The surface that this binder covered, on the protein component of bacterial ribonuclease P, was a set of nonpolar side chains on strands and a neighbouring helix, bordered by arginines. All structures and binding outcomes described here came from computational prediction, not from measurement.

The target's sequence was: MSARQLVPLRGHAATEELVRRGKRWRDPSGRVQVIALPRAESPLLCYIVIVSRAICPRAVGRNRIRRLLRESLRKIANDHPELVAPYSAIALRWLAAAPVRECKRLRLGDVLPAVRAALQKPLSPQ

The starting design, a helical minibinder of 66 residues, was: QPPYSEEADMILYAFAGTLAEEYEETGKVDVALINKVSEAERARMREIFPEFMAAYEEKKAAQEQQ

The two are predicted to dock like this:
Amino acid sequence: MSARQLVPLRGHAATEELVRRGKRWRDPSGRVQVIALPRAESPLLCYIVIVSRAICPRAVGRNRIRRLLRESLRKIANDHPELVAPYSAIALRWLAAAPVRECKRLRLGDVLPAVRAALQKPLSPQ
Amino acid sequence: QPPYSEEADMILYAFAGTLAEEYEETGKVDVALINKVSEAERARMREIFPEFMAAYEEKKAAQEQQ
């Protein structure tokens, strides 16, 4: 199975459609929510990463979490393409609130396992 | 920001975050995409991404003078 090209979803209307119409579930630990649309004919996988002010009050912390979510999805799409094959678009929303100091210290090893676990067990309600 | 919902705010964080990151990586601001949202949404984006939105307003003003 060929690795899919991962591109950011950039339009407001397209973002709205994904968020409102996508199927939603969380990883078993409840740290990340996946919102996904079923696969279309396009070879692209479109993505969004979402971190609100409620998760981290400072932009530097939110930006780090967004980067880690994106890197996690990219690594999974490259190493385990079967886990993303069913979808045309994926949003990853981080749910684990933390103080700024802790958000700034997060590493890929803190985020990637949650994203992988969510994609290994889709539609598992919490 | 009425009417306001958690879902509408999530959409805005997603939309604006993608564009702000593109700006941080490339220096580009997609003025046309940002113009398509409401002024209330742009006001919220200024609260969330102030440096990015300042760049948007500077580029928009420059385009309007051509």

The binder's first helix laid Met10, Ile11, Ala14 and Phe15 across a target patch that included His12, Val19, Ile48 and Ile50. Around it, the binder's acidic side chains paired with the target's Arg10, Arg20, Arg24, Arg70 and Arg93. Each round edited the running best and was compared with it.

Round one made the edits E6S/L33F, and predicted binding was weaker. The binder's Glu6 had formed a salt bridge with the target's Arg93, which the short, neutral serine could not replace. Phe33 only grazed the target, as the leucine had, so the lost charge pair was the likelier cause.

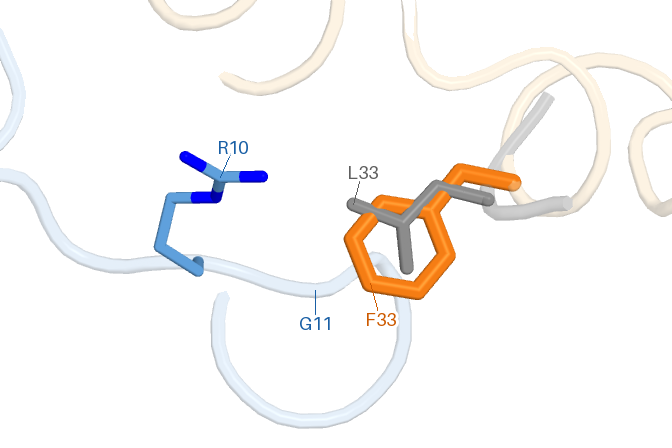
L33F is shown beside the target's Arg10 and Gly11, with the old side chain gray, the new one orange and target residues blue. These views use one predicted model apiece and draw its polar contacts as dashes; the discussion ignores those that don't recur across predictions.

With M10F/L19V in round two, the modelled interface deteriorated. Phe10 kept the methionine's contacts with the target's Val19, Ile50 and Arg93 and added Ile35, but the binder's Ala14 came away from the target's Ile48. A rigid ring may have fitted less well than flexible methionine, although Val19 also gave up the binder's light touch on the target's Arg10.

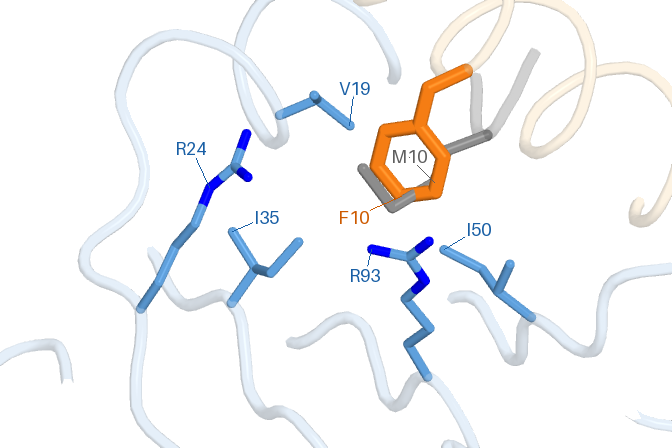
M10F is shown among the target's Val19, Ile35, Ile50 and Arg93.

Round three, Y13A/E22Q, was predicted to be harmful. Alanine lost the tyrosine's packing on the target's Val51 and Ser52 and its hydrogen bond to the Arg53 backbone. Gln22 reduced a salt bridge with the target's Arg10 to a hydrogen bond. Either loss could have mattered.

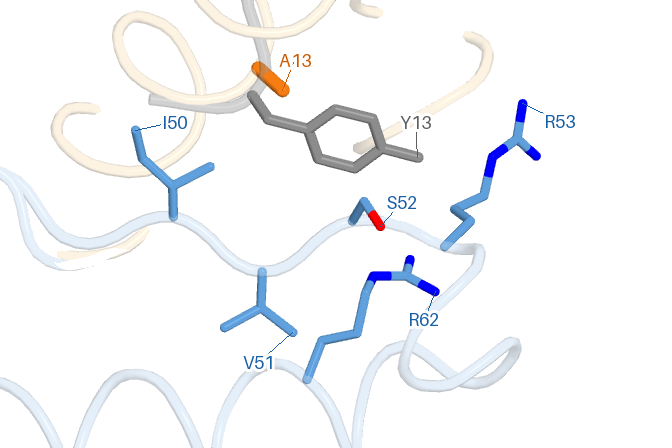
Y13A is shown near the target's Val51, Ser52 and Arg53.

Y13D/A16G followed in round four and was predicted to bind more tightly, becoming the running best. In place of the tyrosine's contacts, Asp13 packed on the target's Ile50, hydrogen-bonded to the Val51 backbone and formed a salt bridge with Arg66. A small acid plausibly suited this basic edge. The binder's position 16 had no steady contact either way, though an indirect contribution remained possible.

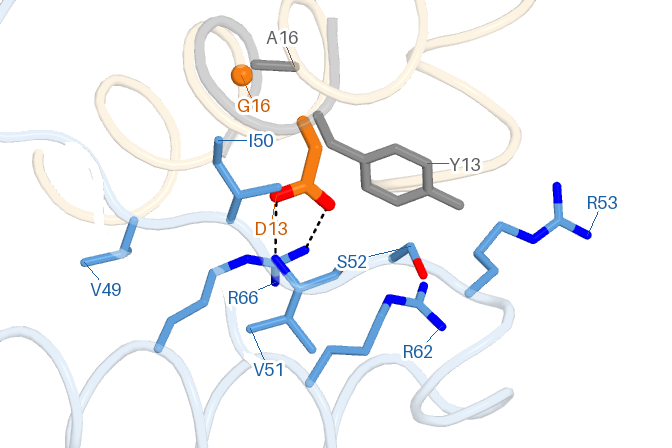
Y13D and A16G are shown with the target's Ile50, Val51 and Arg66.

In round five, A8T/R44Y improved the modelled interface and was carried forward. The binder's Arg44 had sat close to the target's Arg53, positive against positive, whereas tyrosine brushed it without that repulsion. Thr8 gained a faint contact with the target's Arg20. Relief of the charge conflict seemed the better explanation.

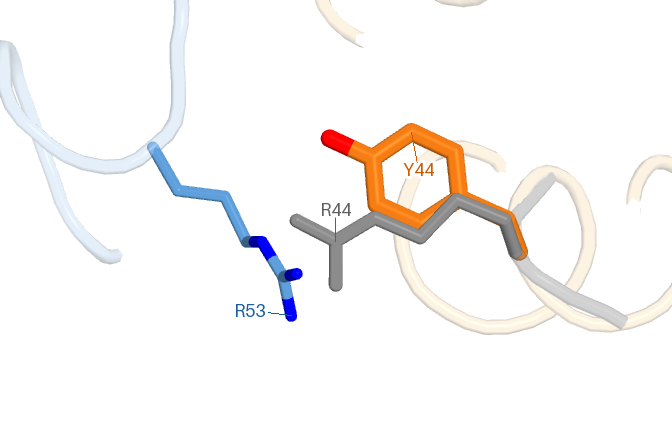
R44Y is shown next to the target's Arg53.

Round six tried E21R/F49Y, and predicted binding was essentially unchanged, so the running best stood. Arg21 traded a salt bridge with the target's Arg70 for a like-charge approach, but still packed there and hydrogen-bonded to the target's Tyr47. Tyr49 kept the phenylalanine's packing on the target's Arg66 and added a hydrogen bond. Gains and losses may have cancelled.

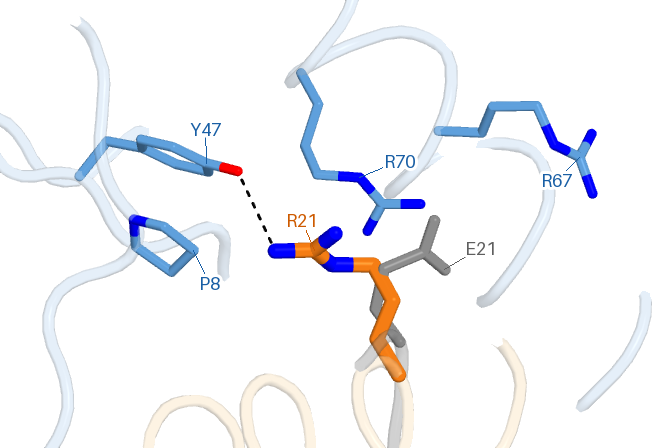
E21R is shown with the target's Tyr47 and Arg70.

E7D/I11D/F49I, in round seven, was predicted to destabilize the complex severely, and the binder could not be placed with confidence. Glu7 had paired with the target's Arg20 and Arg24, Ile11 had packed on its His12, Glu16 and Val19, and Phe49 had rested on its Arg66. Putting an acid into nonpolar packing beside Glu16 was a plausible culprit, but the edits were not separated.

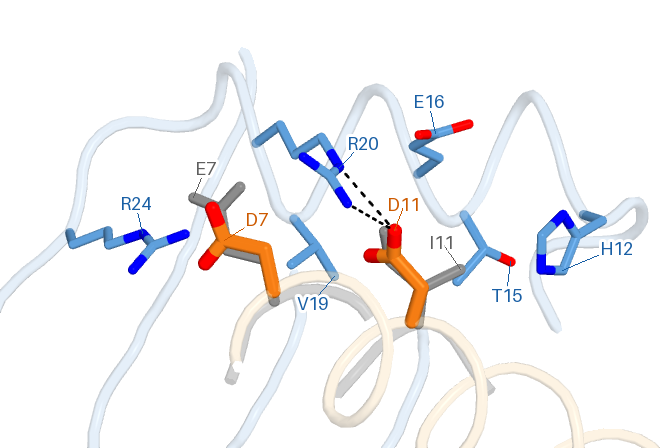
I11D and E7D are shown with the target's His12, Glu16, Val19, Arg20 and Arg24.

After E21D/I48V in round eight, the design was predicted to bind more weakly. Asp21 kept the salt bridge to the target's Arg70 and added one to Arg66, while the binder's Val48 retained the isoleucine's contacts with the target's Arg53 and Arg62. The binder's Val37 left the target's His12, but otherwise the contacts did little to explain the decline.

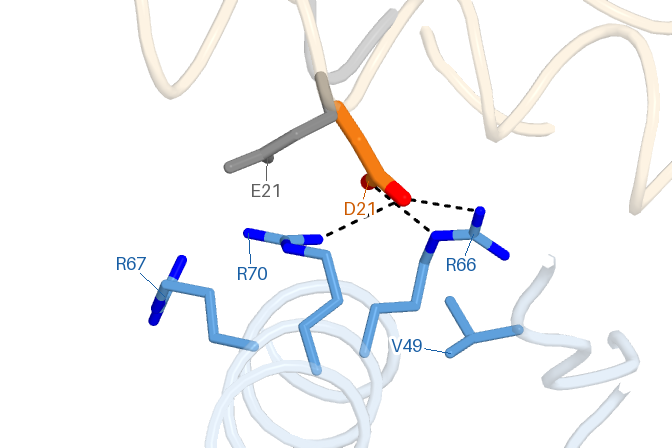
E21D is shown with the target's Arg66 and Arg70.

Round nine brought D30L/E41Q, and predicted binding was far weaker, with no reliable placement of the binder. Asp30, in a binder loop, had formed a salt bridge with the target's Arg10, and Glu41 had just reached the target's His12. Both edits removed negative charge facing a basic protein, but the cause could not be traced.

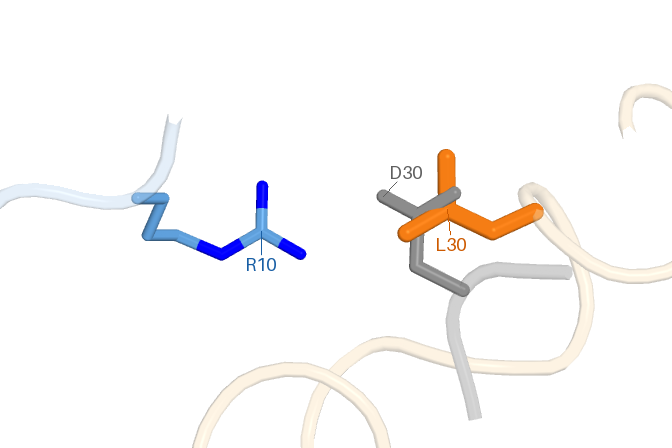
D30L is shown near the target's Arg10, with the variant laid onto the earlier design's pose.

The modelled interface deteriorated sharply with I11R/I48E in round ten. Arg11 hydrogen-bonded to the target's His12 but lost the isoleucine's packing on Glu16 and Val19. Glu48, replacing an isoleucine that had packed on the target's Arg53, formed salt bridges with Arg53, Arg62 and Arg66. However, the binder shifted and its Glu7 lost the target's Arg20 and Arg24. New charge pairs apparently could not make up for the original fit.

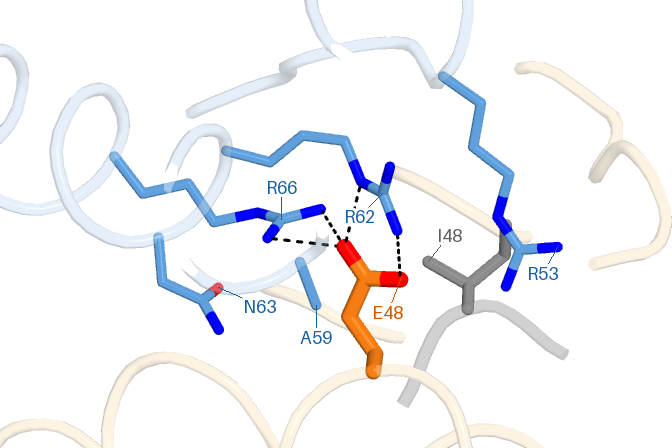
I48E is shown among the target's Arg53, Arg62 and Arg66.

Round eleven, L19F/F49Y, was predicted to be very harmful. Tyr49 again added a hydrogen bond to the target's Arg66, and Phe19 skimmed the target's Arg10 as leucine had, so the contacts offered no explanation. Because F49Y had been tolerated alongside E21R, suspicion fell on the bulkier residue at 19, perhaps through the binder's own packing.

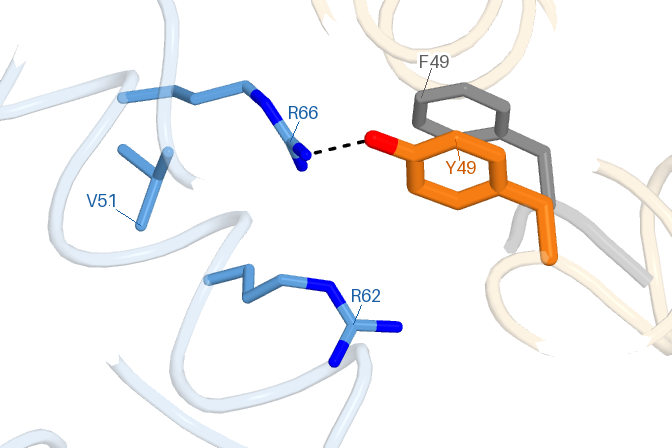
F49Y is shown with the target's Val51, Arg62 and Arg66.

For M10N/L19A in round twelve, predicted binding was much weaker. Asn10 still met the target's Ile50 and Arg93 but no longer Val19, and the binder's Glu7 lost its salt bridge to the target's Arg24. A short polar side chain probably covered this nonpolar patch poorly. The binder's Ala19 also lost touch with the target and may have shared the blame.

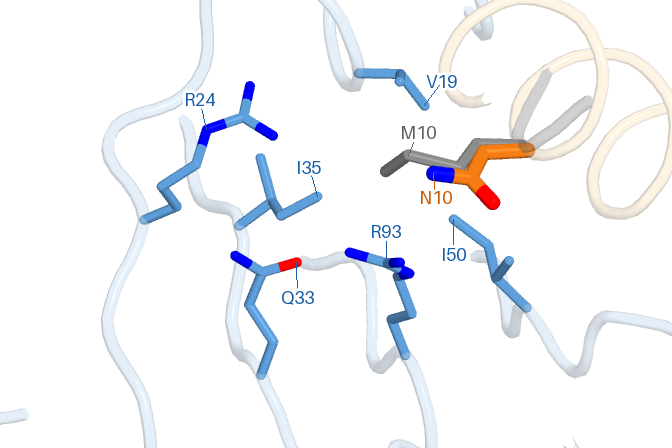
M10N is shown with the target's Val19, Arg24, Ile50 and Arg93.

In round thirteen, E41D/Y44A/F49L was predicted to destabilize the complex. Ala44 lost the tyrosine's light contact with the target's Arg53, and Leu49 only brushed Arg66, where phenylalanine had packed. Asp41 stayed marginal at the target's His12. Aromatic rings can lie favorably against arginine, so their removal was a reasonable explanation.

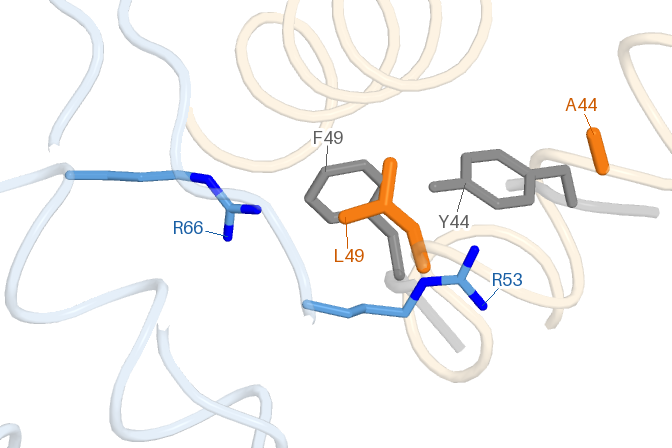
F49L and Y44A are shown with the target's Arg53 and Arg66.

Round fourteen combined L12A/F15H/Y44H, and the modelled interface deteriorated greatly. His15 still packed on the target's Gly11 and His12, though with a more polar ring, while the binder's Ala12 and His44 lost their predecessors' slight contacts. The binder's Met10 left the target's Ile50, and its Asp13 left Val51 and Arg66, suggesting a more loosely seated helix.

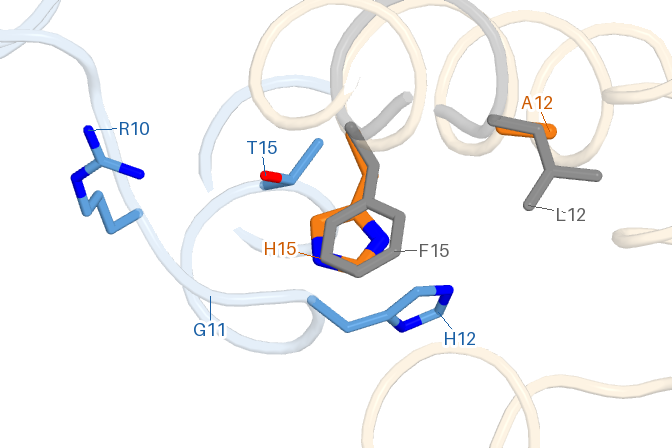
F15H and L12A are shown with the target's Gly11, His12 and Thr15.

Y4F/D9E/E57D, in round fifteen, was predicted to be helpful and became the running best. The binder's Asp9 had made no steady contact, but the longer Glu9 reached a salt bridge with the target's Arg53. Positions 4 and 57 stayed clear of the target, making Glu9 the likeliest contributor. The binder's Asp13 lost its hold on the target's Ile50, Val51 and Arg66, so those contacts appeared dispensable here.

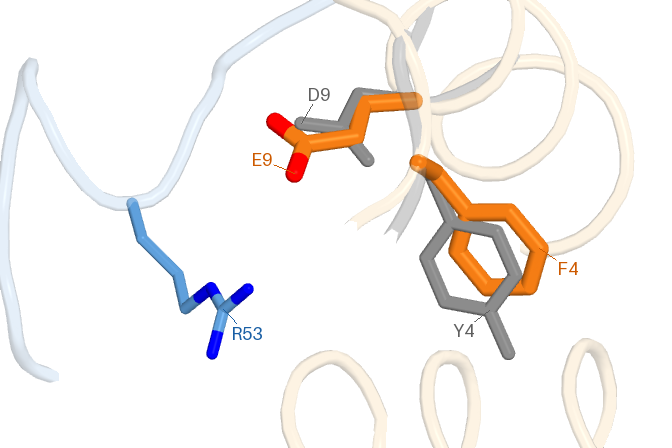
D9E and Y4F are shown with the target's Arg53.

Round sixteen, L12F/A14L/F15L, was predicted to bind far more weakly, and its position on the target was uncertain. The binder's Ala14 had packed on the target's Ile48, Phe15 on Gly11 and His12, and Leu12 had lightly touched His12. Leucine may have been too large for the alanine's space, though either of the other edits could also have upset the fit.

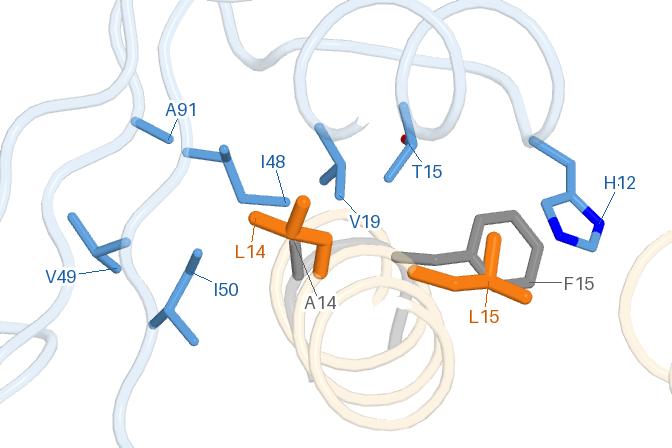
A14L and F15L are shown with the target's His12, Val19, Ile48 and Ile50.

K28R/K59E in round seventeen was predicted to be harmless, but brought no gain and was not kept. The binder's Lys28 had been near the target's like-charged Arg10, whereas Arg28 made no steady contact. The binder's position 59 stayed off the interface, consistent with the lack of change.

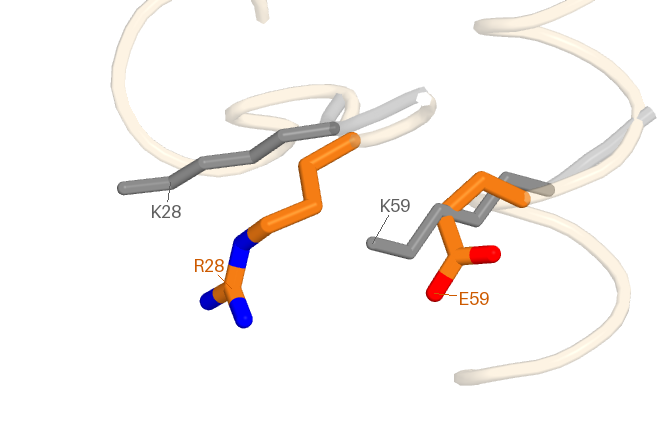
K28R and K59E are shown, with no target residue close enough to be drawn.

With D13E/Y44R in round eighteen, predicted binding was weaker. Glu13 packed on the target's Ser52, where aspartate had loosely touched the stretch from Val49 to Ser52. Arg44 replaced tyrosine's packing on the target's Arg53 with a like-charge approach, and the binder's Glu47 and Ile48 both lost that arginine. This mirrored round five and again implicated repulsion.

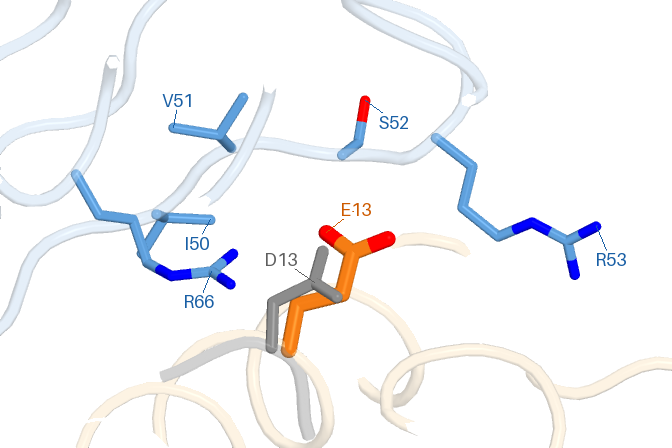
D13E is shown with the target's Ile50, Val51, Ser52 and Arg53.

Round nineteen, D30P/Y44F, left the modelled interface about level and was not adopted. Phe44 packed on the target's Arg53 as tyrosine had, suggesting that the ring mattered more than the hydroxyl. Pro30 gave up the salt bridge to the target's Arg10, while the binder's Asp13 regained its earlier contacts. Losing that bridge was therefore unlikely to explain round nine by itself.

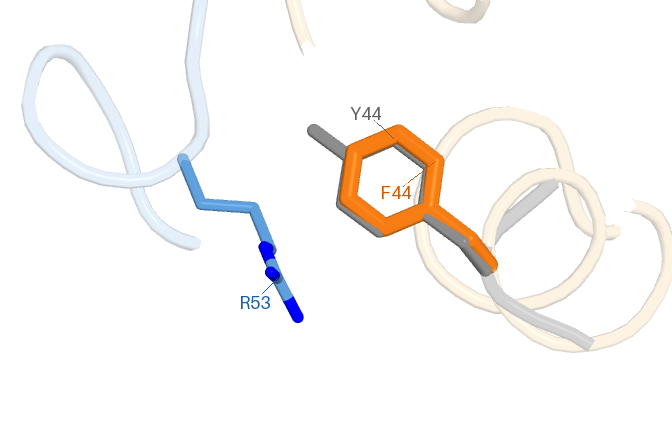
Y44F is shown against the target's Arg53.

The overall best came from round fifteen and carried Y4F/A8T/D9E/Y13D/A16G/R44Y/E57D. Its interface was modelled with confidence, and it was predicted to bind far more tightly than the start.

Its sequence was: QPPFSEETEMILDAFGGTLAEEYEETGKVDVALINKVSEAERAYMREIFPEFMAAYDEKKAAQEQQ

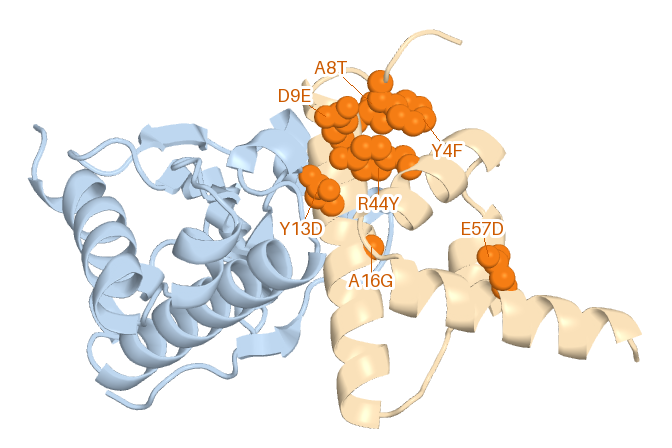
The whole final complex is shown with the target pale blue, the binder pale orange and side chains that differ from the start as orange spheres.

Although edits always came in groups, the predictions favored a consistent arrangement. At the centre, the binder's Met10 and Ile11 covered the target's Val19 and its surroundings, a small Ala14 met the target's Ile48, and Phe15 lay on Gly11 and His12. Around them, the best design placed glutamates at binder positions 6, 7, 9, 21, 22 and 47 against the target's arginines, with a short aspartate at 13. An aromatic ring at binder position 44 and isoleucine at 48 suited the target's Arg53, and a ring at 49 suited Arg66.

The predictions argued against polar or charged residues in the central patch, extra bulk at binder positions 10 and 14, a positive charge at 44, and replacing the binder's Leu19 despite its slight contact. Added salt bridges accompanied gains only when the central packing stayed in place.